Interviewer: The target is a bacterial phosphohydrolase, or one domain of it: MILESTLTCPICGHKAKEKMPTDACQFFYECAGCKKLLKPLAGDCCVFCSYGDVPCPPIQSGDTDCC

The starting design is a 91-residue minibinder: SMLAVEALIDEIMGELRDFLYHKLDFLVKNGKSSLNLSVANKQIETLLDIKLKNIESEYIKAYIKKKVYEKFVPLAAKVKKDLGVEVVPDN

Structure prediction before any mutation:
């Protein structure tokens, strides 16, 4: 299971390497570059699935209930 | 000012409404009929941490949190009624 993902802000392009929660999906995220609030794209459960290079741990393990 | 505080509460509630419709649309499309309240509470806390981080007064932060949780109850009930999806308590 991969626990780190690099988020790329779709607004400003800022890249941040983040440690992902293992027991929850993260819906709200503040970009450190532009300070804008990020939310998942329609159909995605969390910001890591929308803007990260690795799916969040619940998706990796197949537990979609916490999404 | 209290105008700024109430405007921030309204902003937070708008984001939570968007969250609820996003998650419930996802759940319905995947054949599920409920959202676990503990999952919702975790997202509420994350949003509060983001929106309140520049407020120095612990009293004002506590007031905002109290109002947000009070307003979330009827919001969740309205979304449940409108979409026919259950929000399950975390206890």

Where do they meet?

Designer: The binder's first two helices flank the target's loop residues F27 and F28 and strand residue L37. Around this hydrophobic patch, they form salt bridges with target D23, E30, K39 and D65. All structures and binding outcomes here are computed, not measured.

Interviewer: With the start as our baseline, what does F26→N do?

Designer: Computed binding holds level. Binder F26, on helix 1, only grazes target G43, and asparagine stays just as loosely near G43, D44 and C67.

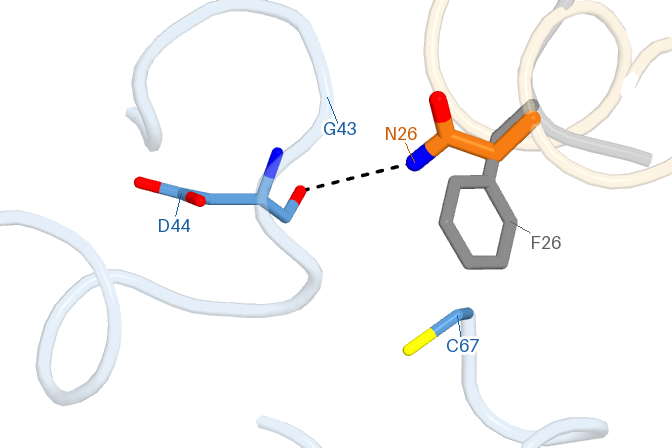
F26→N beside target G43, D44 and C67, with the old side chain gray, the new one orange and target residues blue. Here and below, any dashes link polar atoms that lie close in one sampled model; the text goes by what most predictions agree on, which may be fewer bonds.

Interviewer: And K53→R?

Designer: It scores alongside the baseline. Either positive side chain on helix 2 makes the salt bridge to target E30.

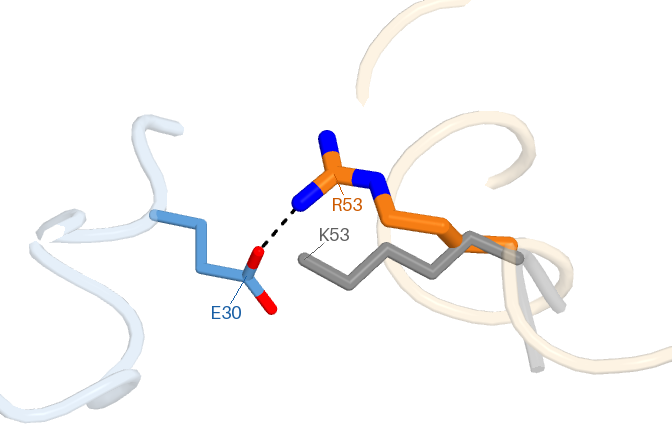
K53→R beside target E30.

Interviewer: What about D18→W?

Designer: Predicted binding is about the same. This helix 1 position trades its salt bridge with target K39 for packing against K39 and F27, while binder H22 gains contact with target A42. The gains may offset the loss.

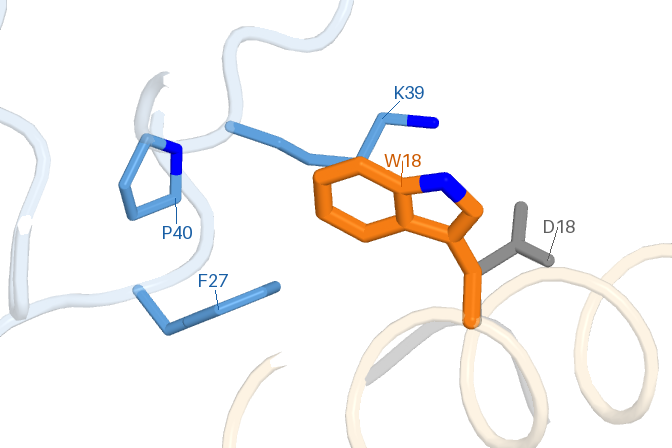
D18→W with target F27, K39 and P40.

Interviewer: How does H22→S fare?

Designer: Computed binding hardly moves. The histidine on helix 1 rests against target F27 and P40 and hydrogen-bonds to the D44 backbone. Serine keeps only the F27 contact, so the contacts don't explain why it is tolerated.

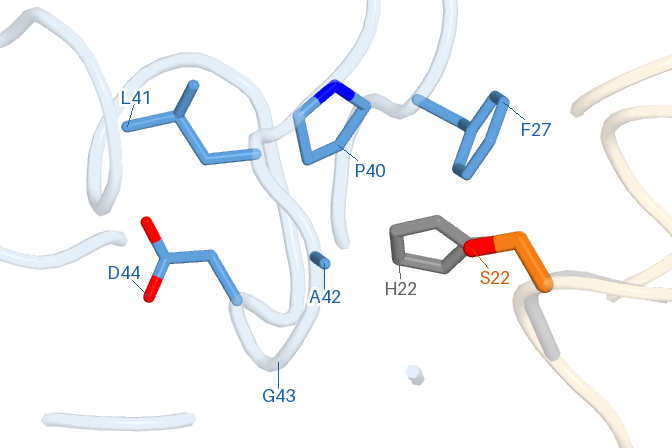
H22→S with target F27 and the loop from P40 to D44.

Interviewer: What happens with L47→T + I50→A?

Designer: Computed binding goes down sharply. In the baseline, both helix 2 residues cover target F28 and L37, and I50 also reaches target Y29 and E30. The mutant cannot be placed reliably on the target. Smaller side chains probably remove too much hydrophobic surface, though neither substitution is tested alone.

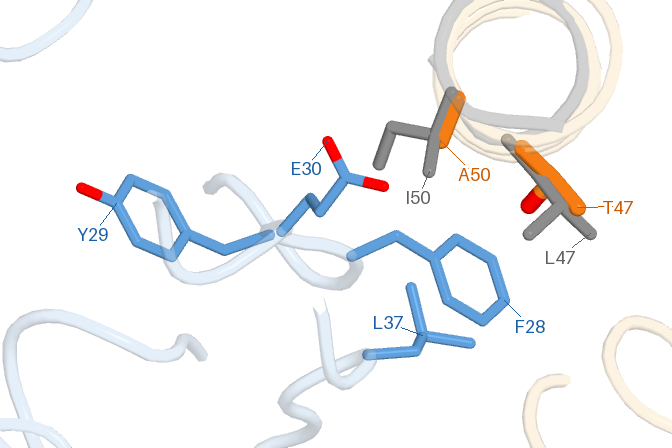
L47→T + I50→A laid onto the earlier design's pose, with target F28, Y29, E30 and L37.

Interviewer: And Q43→L + K51→R?

Designer: The pair is predicted to weaken binding. Binder Q43, on helix 2, hydrogen-bonds to the backbone of target C25 and F27. Leucine still lies against target F27 and F28 but cannot make those bonds. Position 51 loses a marginal contact with target L37, and binder E15 loses its bridge to target K39, although binder H22 and F26 gain packing. The missing hydrogen bonds are a plausible cause, but the pair doesn't isolate it.

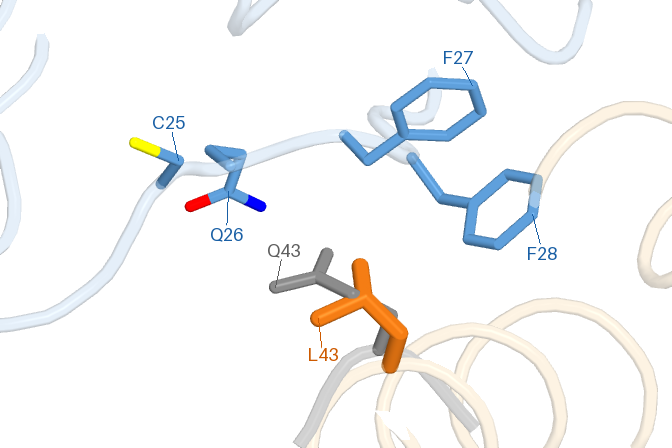
Q43→L with target C25, Q26, F27 and F28.

Interviewer: What about D18→E + K42→V?

Designer: The combination is computed to be neutral. Glutamate preserves the bridge to target K39. Valine, on helix 2, gives up the bridge to target D23 and most contact with A24, which suggests those are dispensable here.

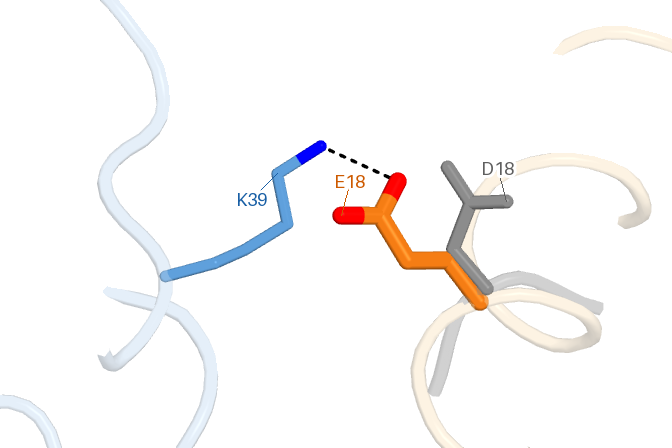
D18→E beside target K39.

Interviewer: How does E15→D + I55→V compare?

Designer: It scores level with the baseline. The shorter acid on helix 1 still touches target F28 and L37 and pairs with K39. Binder position 55, in a loop, has no lasting target contact either way.

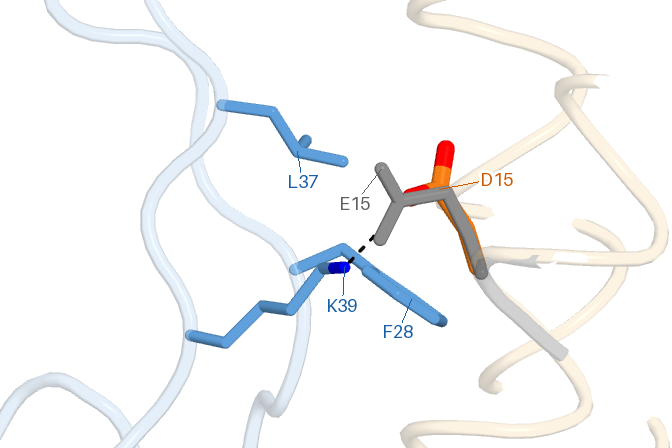
E15→D with target F28, L37 and K39.

Interviewer: And F19→W + I50→W?

Designer: The modelled interface deteriorates badly. Binder W19, on helix 1, still meets target F27 and F28, but W50 leaves target F28 and Y29, reaching target K36 and the K35 backbone instead. Binder L16, Q43 and L47 each lose contact with part of the hydrophobic patch. The larger rings may crowd their neighbors out of position.

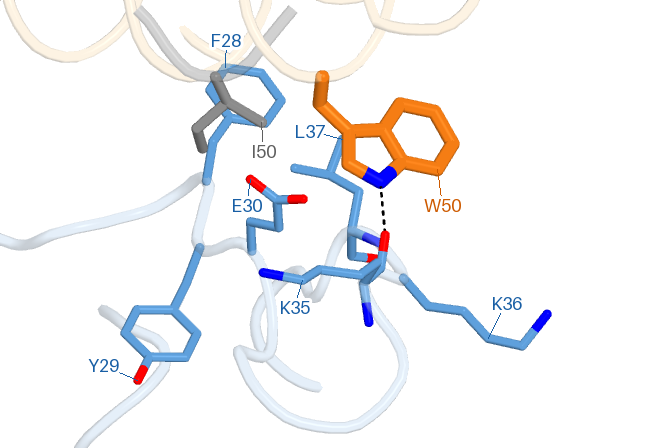
I50→W with target F28, Y29, E30, K35, K36 and L37.

Interviewer: What does N36→K do?

Designer: Computed binding goes up, and this mutant replaces the start as the baseline. The asparagine, on the binder's first strand, has no persistent target contact, whereas lysine just reaches target D65. Attraction between opposite charges may help, though the contact is tenuous.

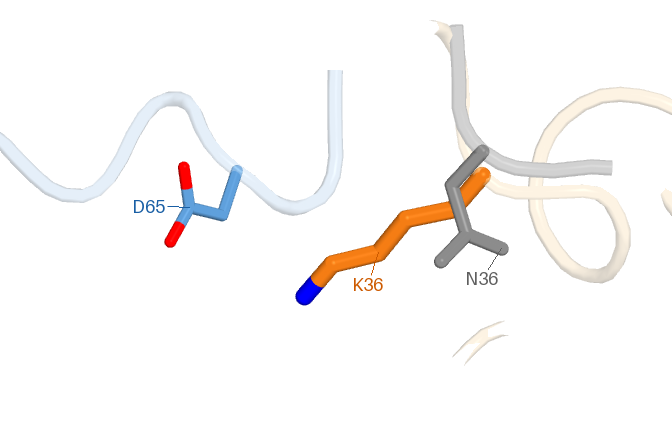
N36→K beside target D65.

Interviewer: What about F19→V + Q43→V?

Designer: It scores far below the new baseline. Binder V19 still touches target F27 and F28, but V43 retains only F28 and loses the backbone hydrogen bonds. Binder L16 also comes away from F28, while binder H22, K23 and K36 gain contacts. Valine is short and poorly suited to helices, so either substitution could contribute.

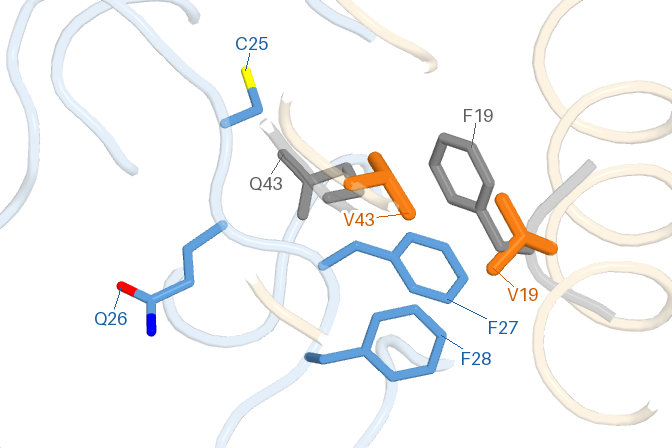
F19→V + Q43→V with target C25, Q26, F27 and F28.

Interviewer: And F19→W by itself?

Designer: It is computed to be unfavorable. Tryptophan contacts target F27 and F28 as phenylalanine does, but binder Q43 no longer sits against F27. The space seems better matched to the smaller ring.

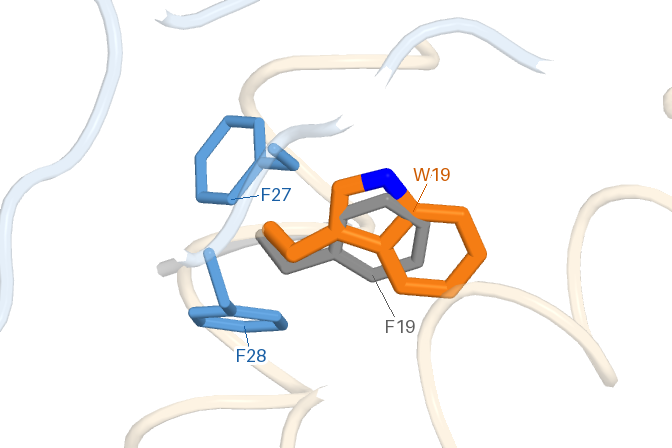
F19→W with target F27 and F28.

Interviewer: How does S34→H + L83→K fare?

Designer: Predicted binding stays put. These positions, on the binder's first strand and third helix, make no regular contact with the target before or after.

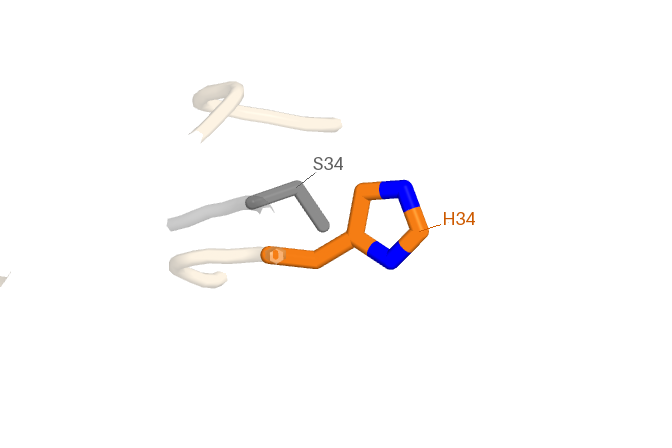
S34→H, with no target residue close enough to draw.

Interviewer: What happens with E15→N + F26→N?

Designer: The modelled interface improves, and both substitutions join the baseline. Binder N15 stays against target F28 and L37 and replaces the K39 salt bridge with packing and a hydrogen bond. Position 26 exchanges its current contacts with target C45 and T64 for light ones with G43, D44 and C67. Binder K36 takes over the bridge to target D65 from binder K32, H22 meets target A42, and K23 trades packing at target C67 for a bond to the C66 backbone. F26→N alone is neutral, but in the starting background, so E15→N cannot safely take all the credit.

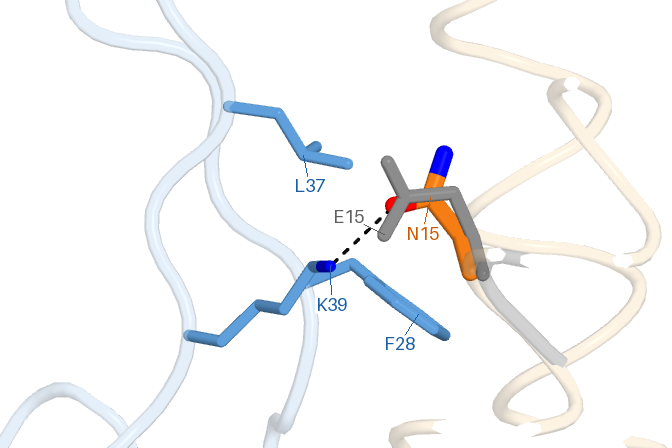
E15→N with target F28, L37 and K39.

Interviewer: And K67→R?

Designer: Computed binding is essentially unchanged. The substitution keeps the charge on helix 3, and neither side chain engages the target.

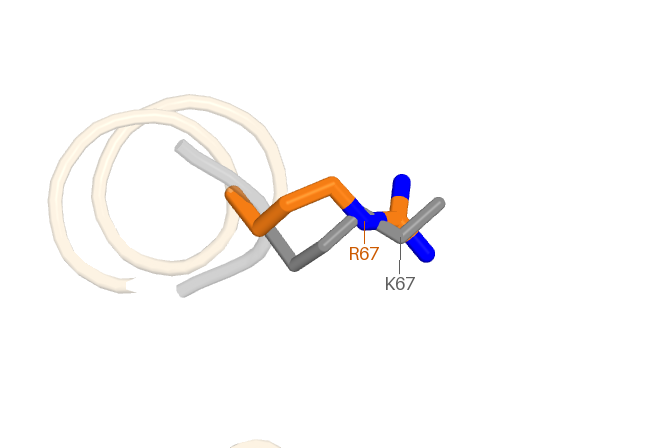
K67→R, with no target residue close enough to draw.

Interviewer: What does H22→I do?

Designer: It is predicted to weaken binding. Isoleucine keeps contact with target F27 but loses P40, A42 and the D44 backbone bond, while binder K23 regains target C67. Serine also loses that bond, without penalty, in the starting design. The cost may therefore come from a branched, nonpolar group beside polar backbone, or from the changed background.

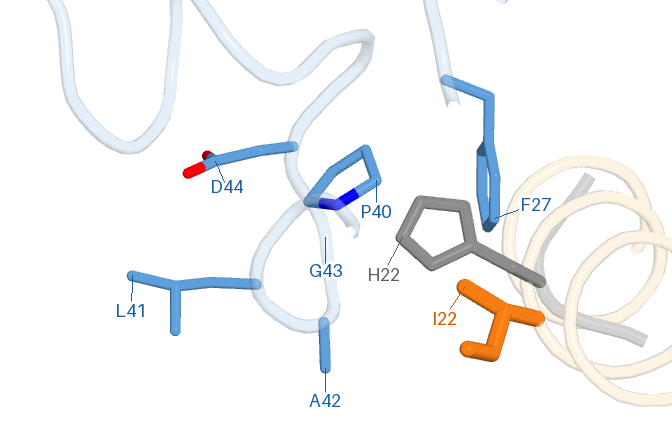
H22→I with target F27 and the loop from P40 to D44.

Interviewer: What about N30→K?

Designer: It scores about even with the baseline. This helix 1 position goes from no stable contact to brushing target T64 and C67, apparently too lightly to matter.

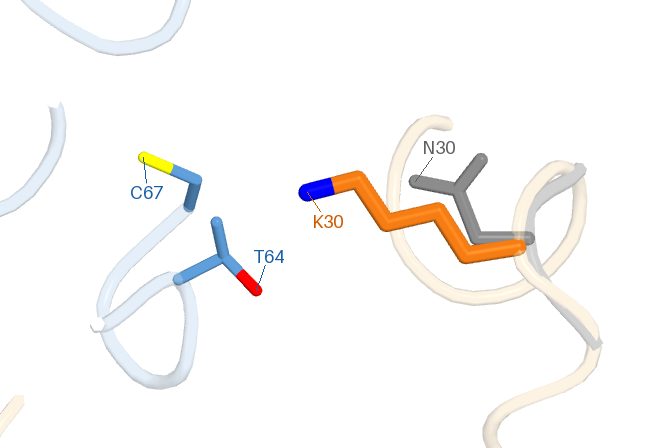
N30→K with target T64 and C67.

Interviewer: How does L24→A compare?

Designer: It is predicted to strengthen binding and is carried forward. Neither side chain at this helix 1 position engages the target, but binder N26 now settles against target G43 and hydrogen-bonds to the D44 backbone. The effect looks indirect, perhaps through a small adjustment of the helix.

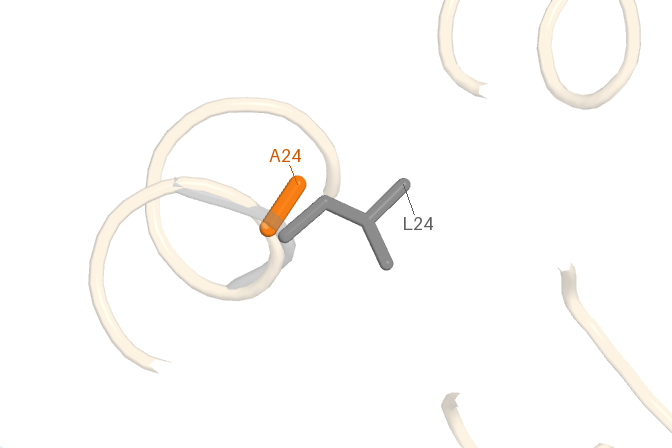
L24→A, with no target residue close enough to draw.

Interviewer: And N15→M + H22→M?

Designer: Computed binding goes down steeply, so the baseline stands. Binder M15 keeps target F28 and L37 but loses K39, and M22 keeps only target F27. Binder K23 gains contact with target C67 but loses its bond to the C45 backbone. Methionine cannot replace the lost side-chain hydrogen bonds, which may explain the drop, although each substitution's share is unknown.

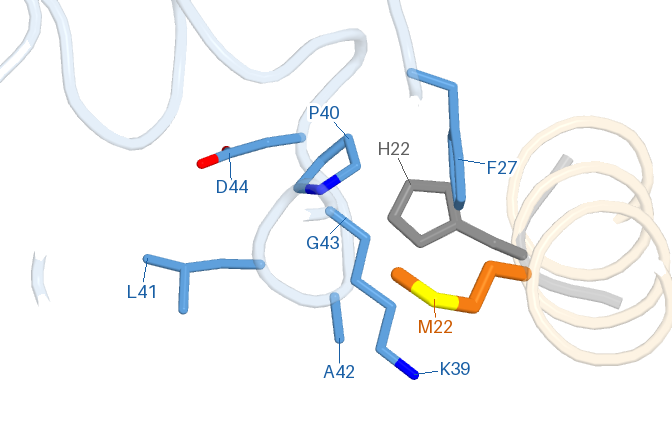
H22→M with target F27 and the loop from K39 to D44.

Interviewer: Which design ranks best overall?

Designer: The one carrying E15→N + L24→A + F26→N + N36→K. It scores far above the start, and its interface is predicted with confidence: SMLAVEALIDEIMGNLRDFLYHKADNLVKNGKSSLKLSVANKQIETLLDIKLKNIESEYIKAYIKKKVYEKFVPLAAKVKKDLGVEVVPDN

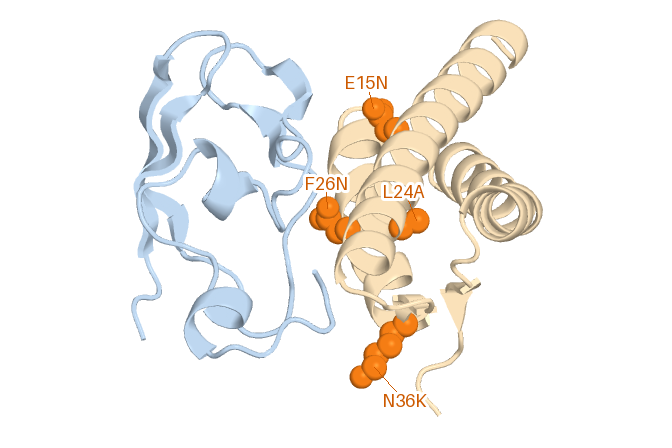
The whole final complex, with the target pale blue, the binder pale orange and side chains that differ from the start as orange spheres.

Interviewer: So what does this target want from a binder?

Designer: The predictions favor a closely fitted hydrophobic center, with binder L16, F19, L47 and I50 covering target F27, F28 and L37. Phenylalanine does better than tryptophan at 19, and medium-sized aliphatic side chains appear to suit 47 and 50. Beside them, binder Q43 both packs and bonds to the target backbone. The evidence for 43, 47 and 50 comes only from paired substitutions.

Around that center, they favor polar side chains: N15 bonding to target K39, H22 and N26 to the target's D44 backbone, and K36 pairing with target D65. Alanine is preferred to leucine at binder position 24, while 18, 42 and 53 tolerate the replacements tried. The changes to avoid, by these predictions, are enlarging or shrinking the central side chains and putting nonpolar residues at binder position 22 and probably at 15 and 43.